The binder covered a largely helical surface of the ParE toxin, from a Flavobacteriales parDE type II toxin-antitoxin system. This surface ran from an exposed strand edge across a hydrophobic patch, with acidic and basic side chains around its rim.

Target sequence: MAFRVRLSIDAHRELKKAKCFYEAMDKKMEFLIDFDEHIEFLEQNPHLFQIHYRNVRIVHFKIFPYSLHYNIIDGTVTVLNIIRQSQSF

Starting minibinder, 87 residues: GAEAFARFQMPDPELTAEILFDRELRRIPGLSFAKARRAFEAFRREAAAFFRANPEFAEEGDEDTPGVTPELARRLTPIMERVLRRL

Here is the predicted structure of the unmutated complex.
Amino acid sequence: MAFRVRLSIDAHRELKKAKCFYEAMDKKMEFLIDFDEHIEFLEQNPHLFQIHYRNVRIVHFKIFPYSLHYNIIDGTVTVLNIIRQSQSF
Amino acid sequence: GAEAFARFQMPDPELTAEILFDRELRRIPGLSFAKARRAFEAFRREAAAFFRANPEFAEEGDEDTPGVTPELARRLTPIMERVLRRL
Repeated sequence: MAFRVRLSIDAHRELKKAKCFYEAMDKKMEFLIDFDEHIEFLEQNPHLFQIHYRNVRIVHFKIFPYSLHYNIIDGTVTVLNIIRQSQSF
Repeated sequence: GAEAFARFQMPDPELTAEILFDRELRRIPGLSFAKARRAFEAFRREAAAFFRANPEFAEEGDEDTPGVTPELARRLTPIMERVLRRL
């Protein structure tokens, strides 16, 4: 049985910001594809990624510099935040 | 389809519809990116027109309430099908 996946308010806000940014760069569709491929993965196999801290798991996008931070409770995956990765040094 | 709307939930109904339409495009074997992009943009225009005409469906949900209800999913399905037929 597939998991339900929902976005928190914080994750939703970050998704809208990223969407607008990539729409201005004519990359909106590519970004949403990368995002949704990872949502589909969470629907099927959310336990494959390790717990990092306080029951939070992380999955990184394939192309764009983002990660999903999520938990799993009673068959539901909640995406707690979408974090844009920045390079340090 | 409607089952995908039930599984993936977020507050913004219009963005949810765009994402799930992209998902349907990705499942079409051999569909070129150029054709997929045209279909995506056509769906975006048609969905925007639908939400302007039906603003009650454009209300955002919250963390516990999906933006796309079963009724909205039923209203969006013919739009998706129409765009897909033009491929």

Binder residues 7 to 12, at the end of helix 1 and in the following loop, lay along the target's strand and reached the neighboring helix. Binder helix 2 crossed target L32, F35 and an acidic stretch from D36 to E43, while helix 3 covered target M29.

All structures and binding effects described here were computed, and none was measured. Each design made a substitution in the parent sequence, meaning the best sequence up to that point, and was compared with it. Substitutions always refer to the binder.

## Design 1: G1S

G1S, at the binder's N terminus, was predicted to boost binding. Neither glycine nor serine made a lasting contact with the target. A hydrogen bond appeared elsewhere, between binder E60 and target H12, but the local contacts did not explain the gain. S1 entered the parent sequence.

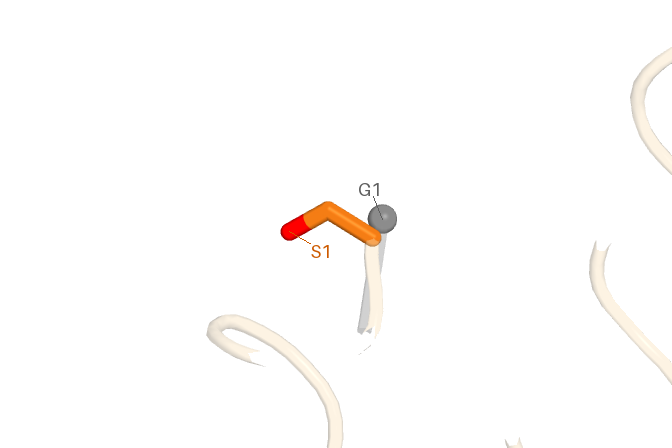
Close-up of G1S, with the old side chain in gray and the new in orange; target residues, blue in other close-ups, are too distant to appear. Only one of the repeated predictions is pictured each time, with dashes for its possible hydrogen bonds; the text follows the consensus of the predictions, so the two can differ.

## Design 2: P11H

With P11H in the loop after helix 1, predicted binding was much weaker. Proline had rested against target H12. Histidine kept that contact, reached target I9 and hydrogen-bonded to the backbone of target L7, but binder E60 and D64 lost their links to target H12 and R6, respectively. Proline restricts the backbone, and its hold on the loop may have mattered more than the added contacts. P11 stayed.

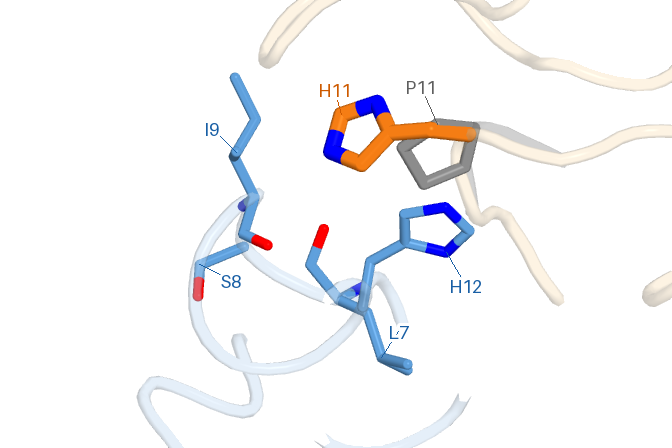
P11H beside target L7, S8, I9 and H12.

## Design 3: E18Q

E18Q, in helix 2, gave a better predicted binder. Glutamate had formed a salt bridge with target K28, whereas glutamine had no persistent partner. Binder F40 now met K28, while binder R44 moved away from that like charge and lost its salt bridge to target E23. Exposed salt bridges often contribute little, so the rearrangement may have outweighed their loss, though the cause was unclear. Q18 was carried forward.

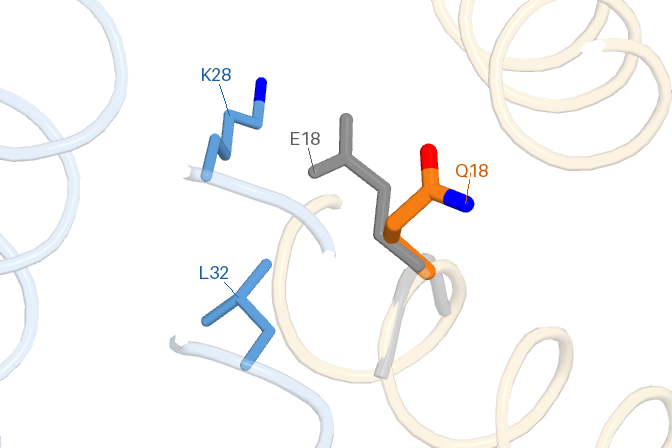
E18Q with target K28 and L32.

## Design 4: M10A

The loop substitution M10A left predicted binding about the same. Methionine had touched target L7 and L15, and alanine reached only L7, while neighboring binder Q9 gained contact with target R4. The long side chain therefore seemed dispensable, but with no gain, the parent sequence kept M10.

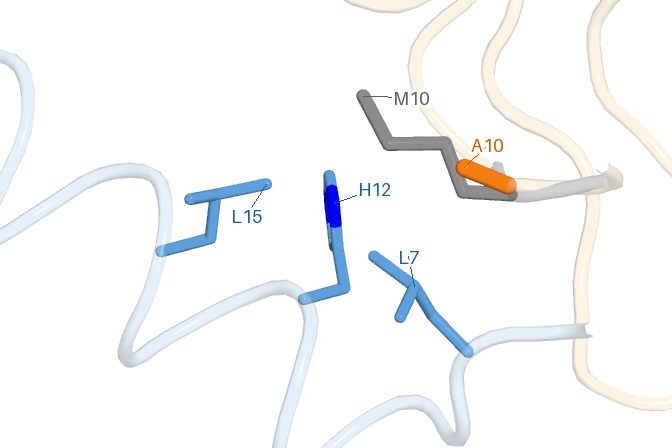
M10A near target L7, H12 and L15.

## Design 5: M10I

At the same position, M10I produced a far poorer predicted binder. Isoleucine retained the contact with target L7 and exchanged target L15 for H12. Since alanine had also lost L15 without penalty, a likelier cause was isoleucine's branching close to the backbone, which may have crowded the loop. Methionine remained.

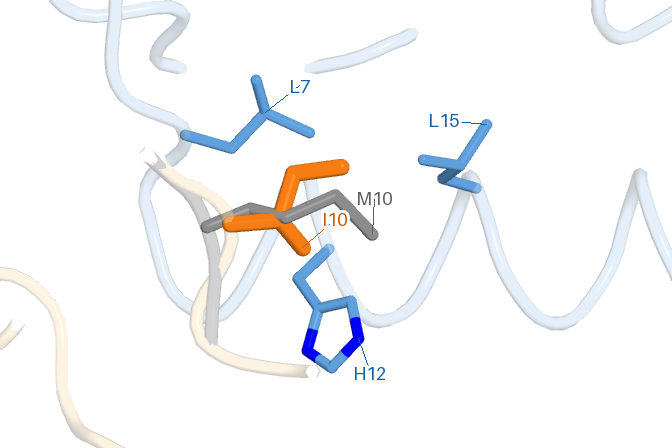
M10I and the surrounding target residues L7, H12 and L15.

## Design 6: R7I

R7I, at the end of helix 1, was predicted to diminish binding sharply. Arginine had lain against target A2 and E43, with its backbone hydrogen-bonded to that of target V5. Isoleucine kept only the E43 contact. A side chain can influence where its main chain sits, and this one probably disturbed the pairing with the target's strand. The substitution was dropped.

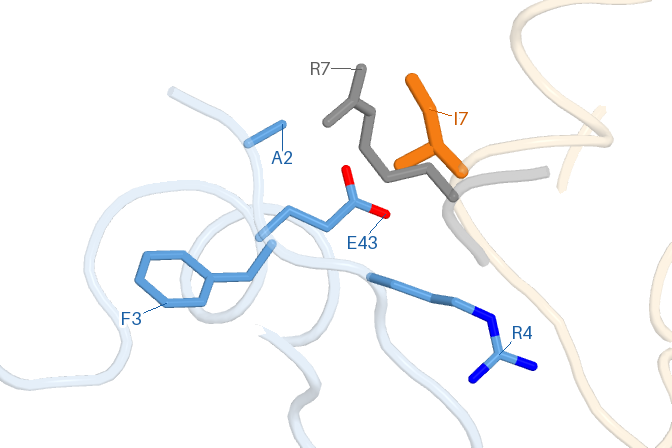
R7I alongside target A2, F3, R4 and E43.

## Design 7: R37L

Predicted binding was weaker with R37L in helix 3. Leucine preserved arginine's contact with target M29 but could not replace its salt bridge to target D26. The lost bridge was not necessarily the cause, since a hydrophobic side chain may simply have suited this polar rim poorly. R37 was retained.

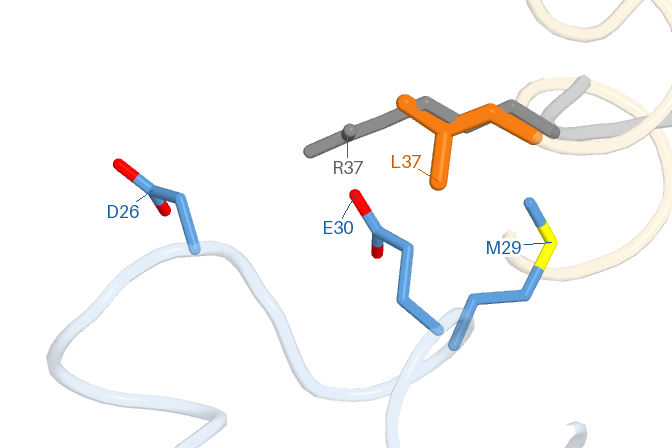
R37L facing target D26, M29 and E30.

## Design 8: R44W

Further along helix 3, R44W made a much poorer predicted binder. Arginine had only grazed target K28 in the parent sequence, and tryptophan made similarly faint contact with target K19 and K28. Binder L15 also lost its contact with K19. The bulky ring apparently found no pocket among these lysines and may have displaced its neighbors. It was not kept.

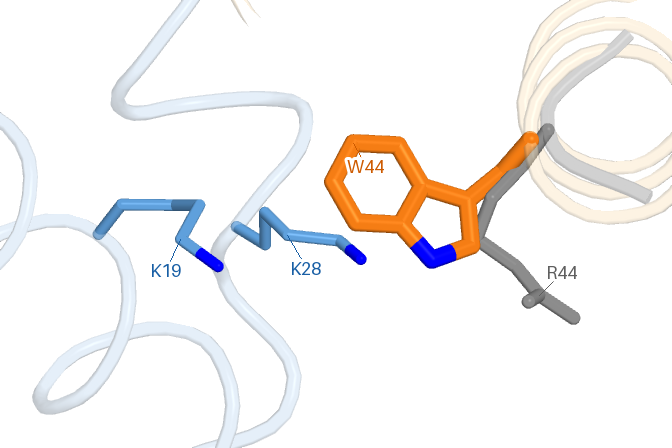
R44W near target K19 and K28.

## Design 9: F33R

F33R, also in helix 3, had little effect on predicted binding. Phenylalanine had leaned on target M29 and E30. Arginine instead formed a salt bridge with E30, as did binder R37. Charge pairing seemed to compensate for the lost ring contacts, and the parent sequence was unchanged.

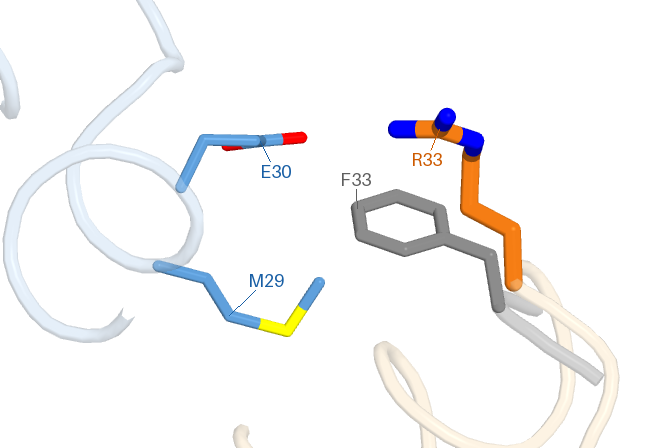
F33R with target M29 and E30.

## Design 10: A6E

Predicted binding held roughly level with A6E in helix 1. Both alanine and glutamate merely brushed target R4, so the new negative charge gained no salt bridge. Elsewhere, binder R23 lost its bridge to target E40 at no evident cost. A6 stayed.

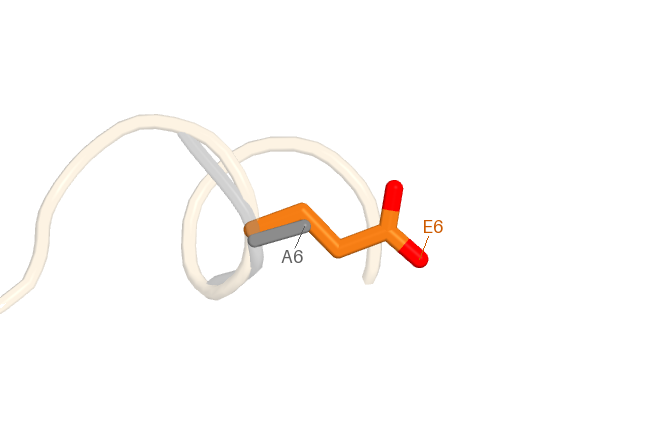
A6E, with no target residue near enough to be drawn.

## Design 11: A36G

A36G, within helix 3, was predicted to diminish binding greatly. Alanine and glycine each had only marginal contact with target M29, and the contact shifts elsewhere offered no clear explanation. Glycine tends to destabilize helices, so it may have loosened the binder's own structure. Alanine was kept.

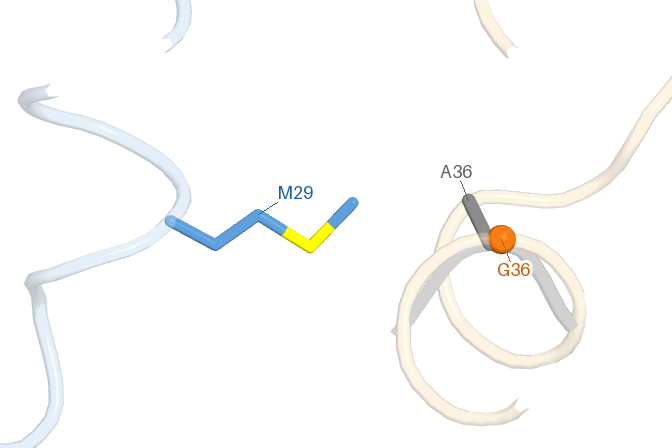
A36G next to target M29.

## Design 12: D22L

With D22L in helix 2, predicted binding was stronger. Aspartate had scarcely reached target L32, whereas leucine settled against target M29, L32 and I33. Binder M10 and D12 also gained interactions with target H12. Replacing a charge with a helix-friendly hydrocarbon side chain probably let the binder cover this hydrophobic patch without the cost of stripping water from a carboxylate. L22 joined the parent sequence.

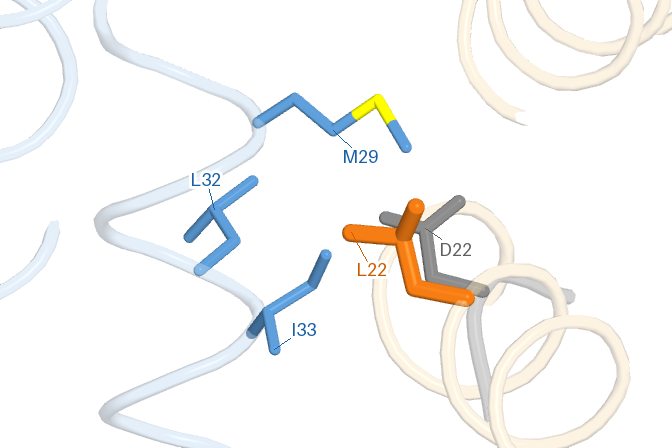
D22L among target M29, L32 and I33.

## Design 13: L22F

L22F turned the new parent sequence into a far poorer predicted binder. Phenylalanine still met target M29 and I33 but lost L32, and the recently gained loop interactions with target H12 disappeared. Hydrophobicity alone appeared insufficient, as the larger, flat ring probably fitted the patch less well. Leucine remained.

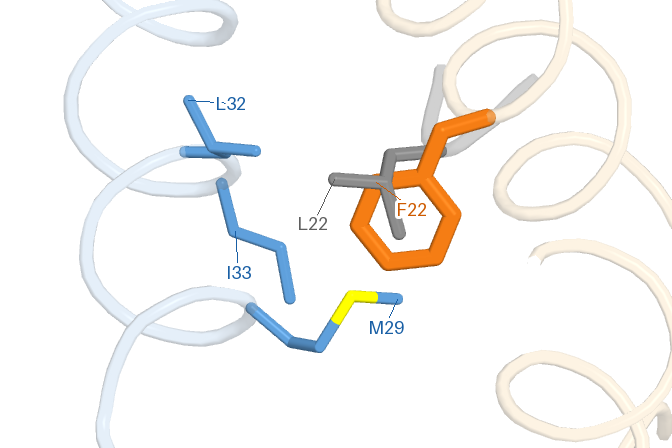
L22F beside target M29, L32 and I33.

## Design 14: R23K

R23K, in helix 2, led to much weaker predicted binding. Lysine preserved arginine's salt bridges to target D36 and E43 but lost its contact with target E40. Binder L15 also parted from target L32. Because the charge was unchanged, the result suggested a role for arginine's reach and its broad, hydrogen-bonding guanidinium group. R23 stayed.

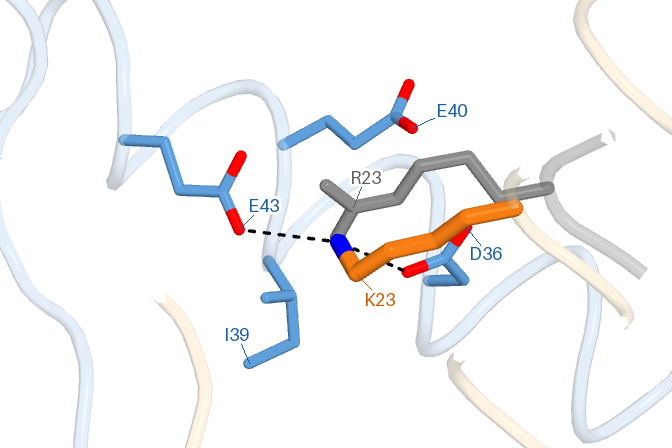
R23K facing target D36, I39, E40 and E43.

## Design 15: R26V

One helical turn away, R26V made no appreciable difference to predicted binding. Arginine had touched target I33 and formed salt bridges with target D36, E37 and E40, while valine kept only the I33 contact. Those bridges seemed to bring little net benefit, perhaps because water satisfied the acidic groups equally well. The substitution was not carried forward.

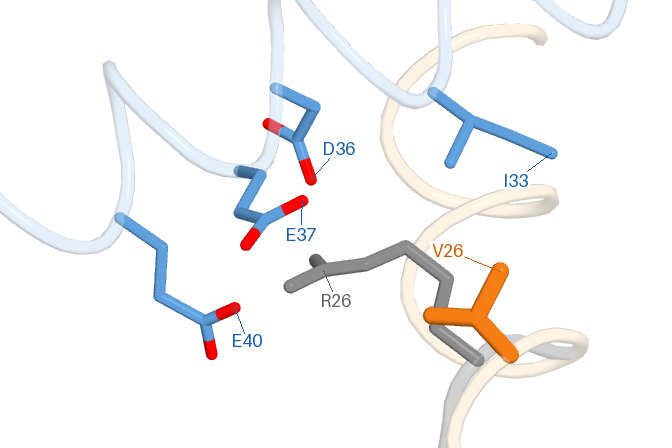
R26V with target I33, D36, E37 and E40.

## Design 16: R37E

The charge reversal R37E left predicted binding essentially unchanged. Glutamate maintained contact with target M29, but the salt bridge to target D26 gave way to a close pair of negative charges. Taken with R37L, this suggested that polarity mattered more here than the sign of the charge. The parent sequence kept arginine.

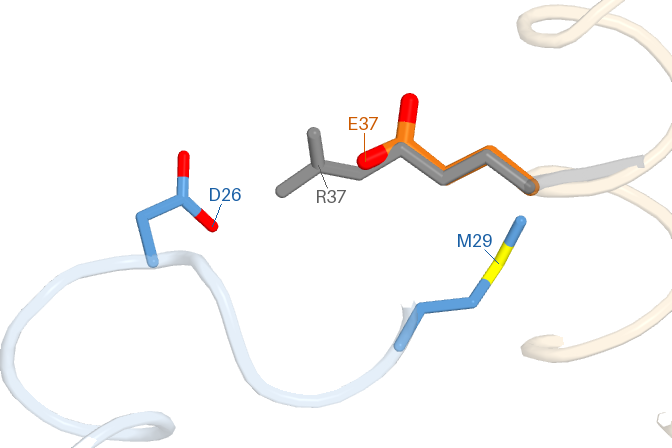
R37E near target D26 and M29.

## Design 17: Q9P

Q9P, in the loop after helix 1, was predicted to diminish binding severely. Glutamine had hydrogen-bonded to target R4 and paired through its backbone with target V5 and L7. Proline still touched target R4 and R6 but made none of those bonds. With no backbone amide hydrogen and a constrained ring, it was probably unable to pair with the strand edge. Q9 was retained.

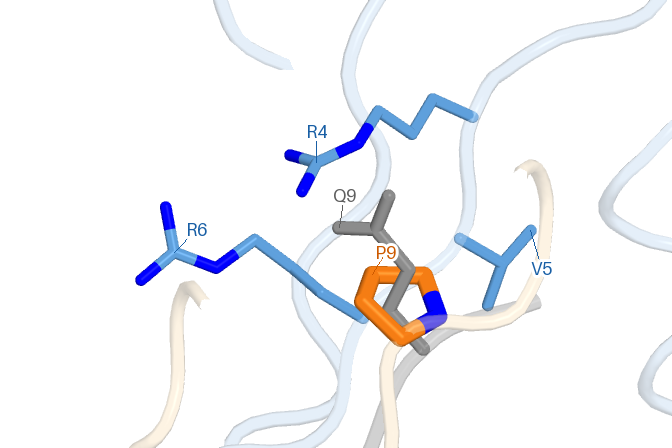
Q9P along target R4, V5 and R6.

## Design 18: R23H

R23H, in helix 2, yielded a poorer predicted binder. Histidine stayed against target D36 and E40 and hydrogen-bonded to D36, but arginine's salt bridges to target D36 and E43 were gone. The penalty was smaller than for lysine, which had kept those bridges, so shape and contact with E40 may have counted alongside charge. R23 remained.

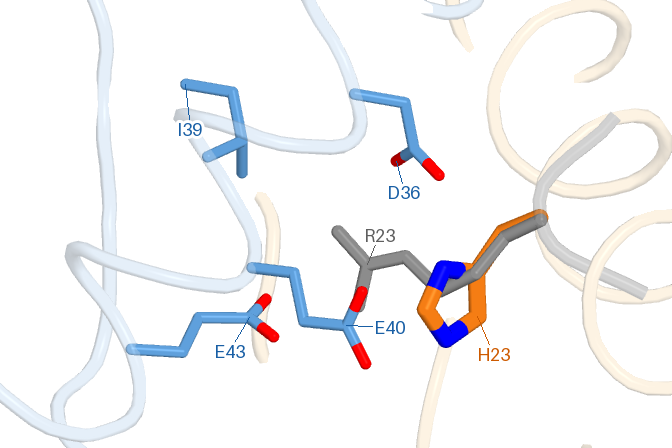
R23H beside target D36, I39, E40 and E43.

## The final design and what the target favored

The best design combined G1S/E18Q/D22L and was a far better predicted binder than the starting sequence. Its interface was modelled with confidence. In that model, binder Q18 hydrogen-bonded to target K28, and binder R44 again lay near K28 and paired with target E23.

Final sequence: SAEAFARFQMPDPELTAQILFLRELRRIPGLSFAKARRAFEAFRREAAAFFRANPEFAEEGDEDTPGVTPELARRLTPIMERVLRRL

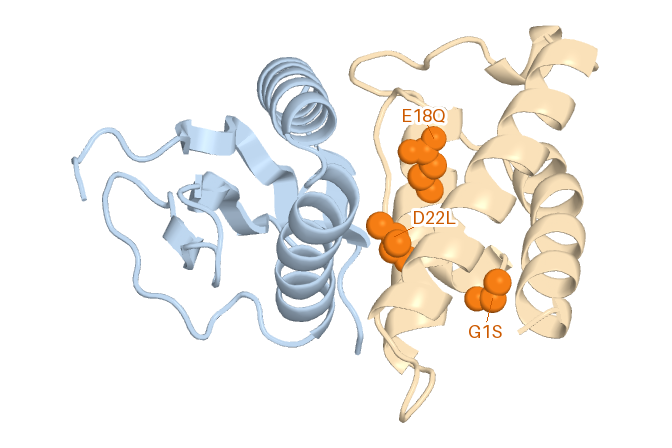
The whole final complex, with the target in pale blue, the binder in pale orange and the side chains that differ from the start as orange spheres.

The predictions favored a binder that paired its backbone with target V5 and L7 through R7 and Q9, with proline at binder position 11 and methionine or alanine at 10. Binder F8, L15 and I19 covered the hydrophobic center, although they were never varied. Leucine was preferred at binder position 22, against target M29, L32 and I33, and arginine at 23, against target D36, E40 and E43. Neutral glutamine was favored over glutamate at 18, and serine over glycine at 1, for less certain reasons.

Parts of the rim were more permissive: binder position 26 accepted valine, 33 accepted arginine, and 37 took either charge but fared worse with leucine. The predictions argued against isoleucine at binder positions 7 or 10, proline at 9, histidine at 11, glycine at 36, large aromatic rings at 22 or 44, and treating lysine or histidine as a stand-in for arginine at 23.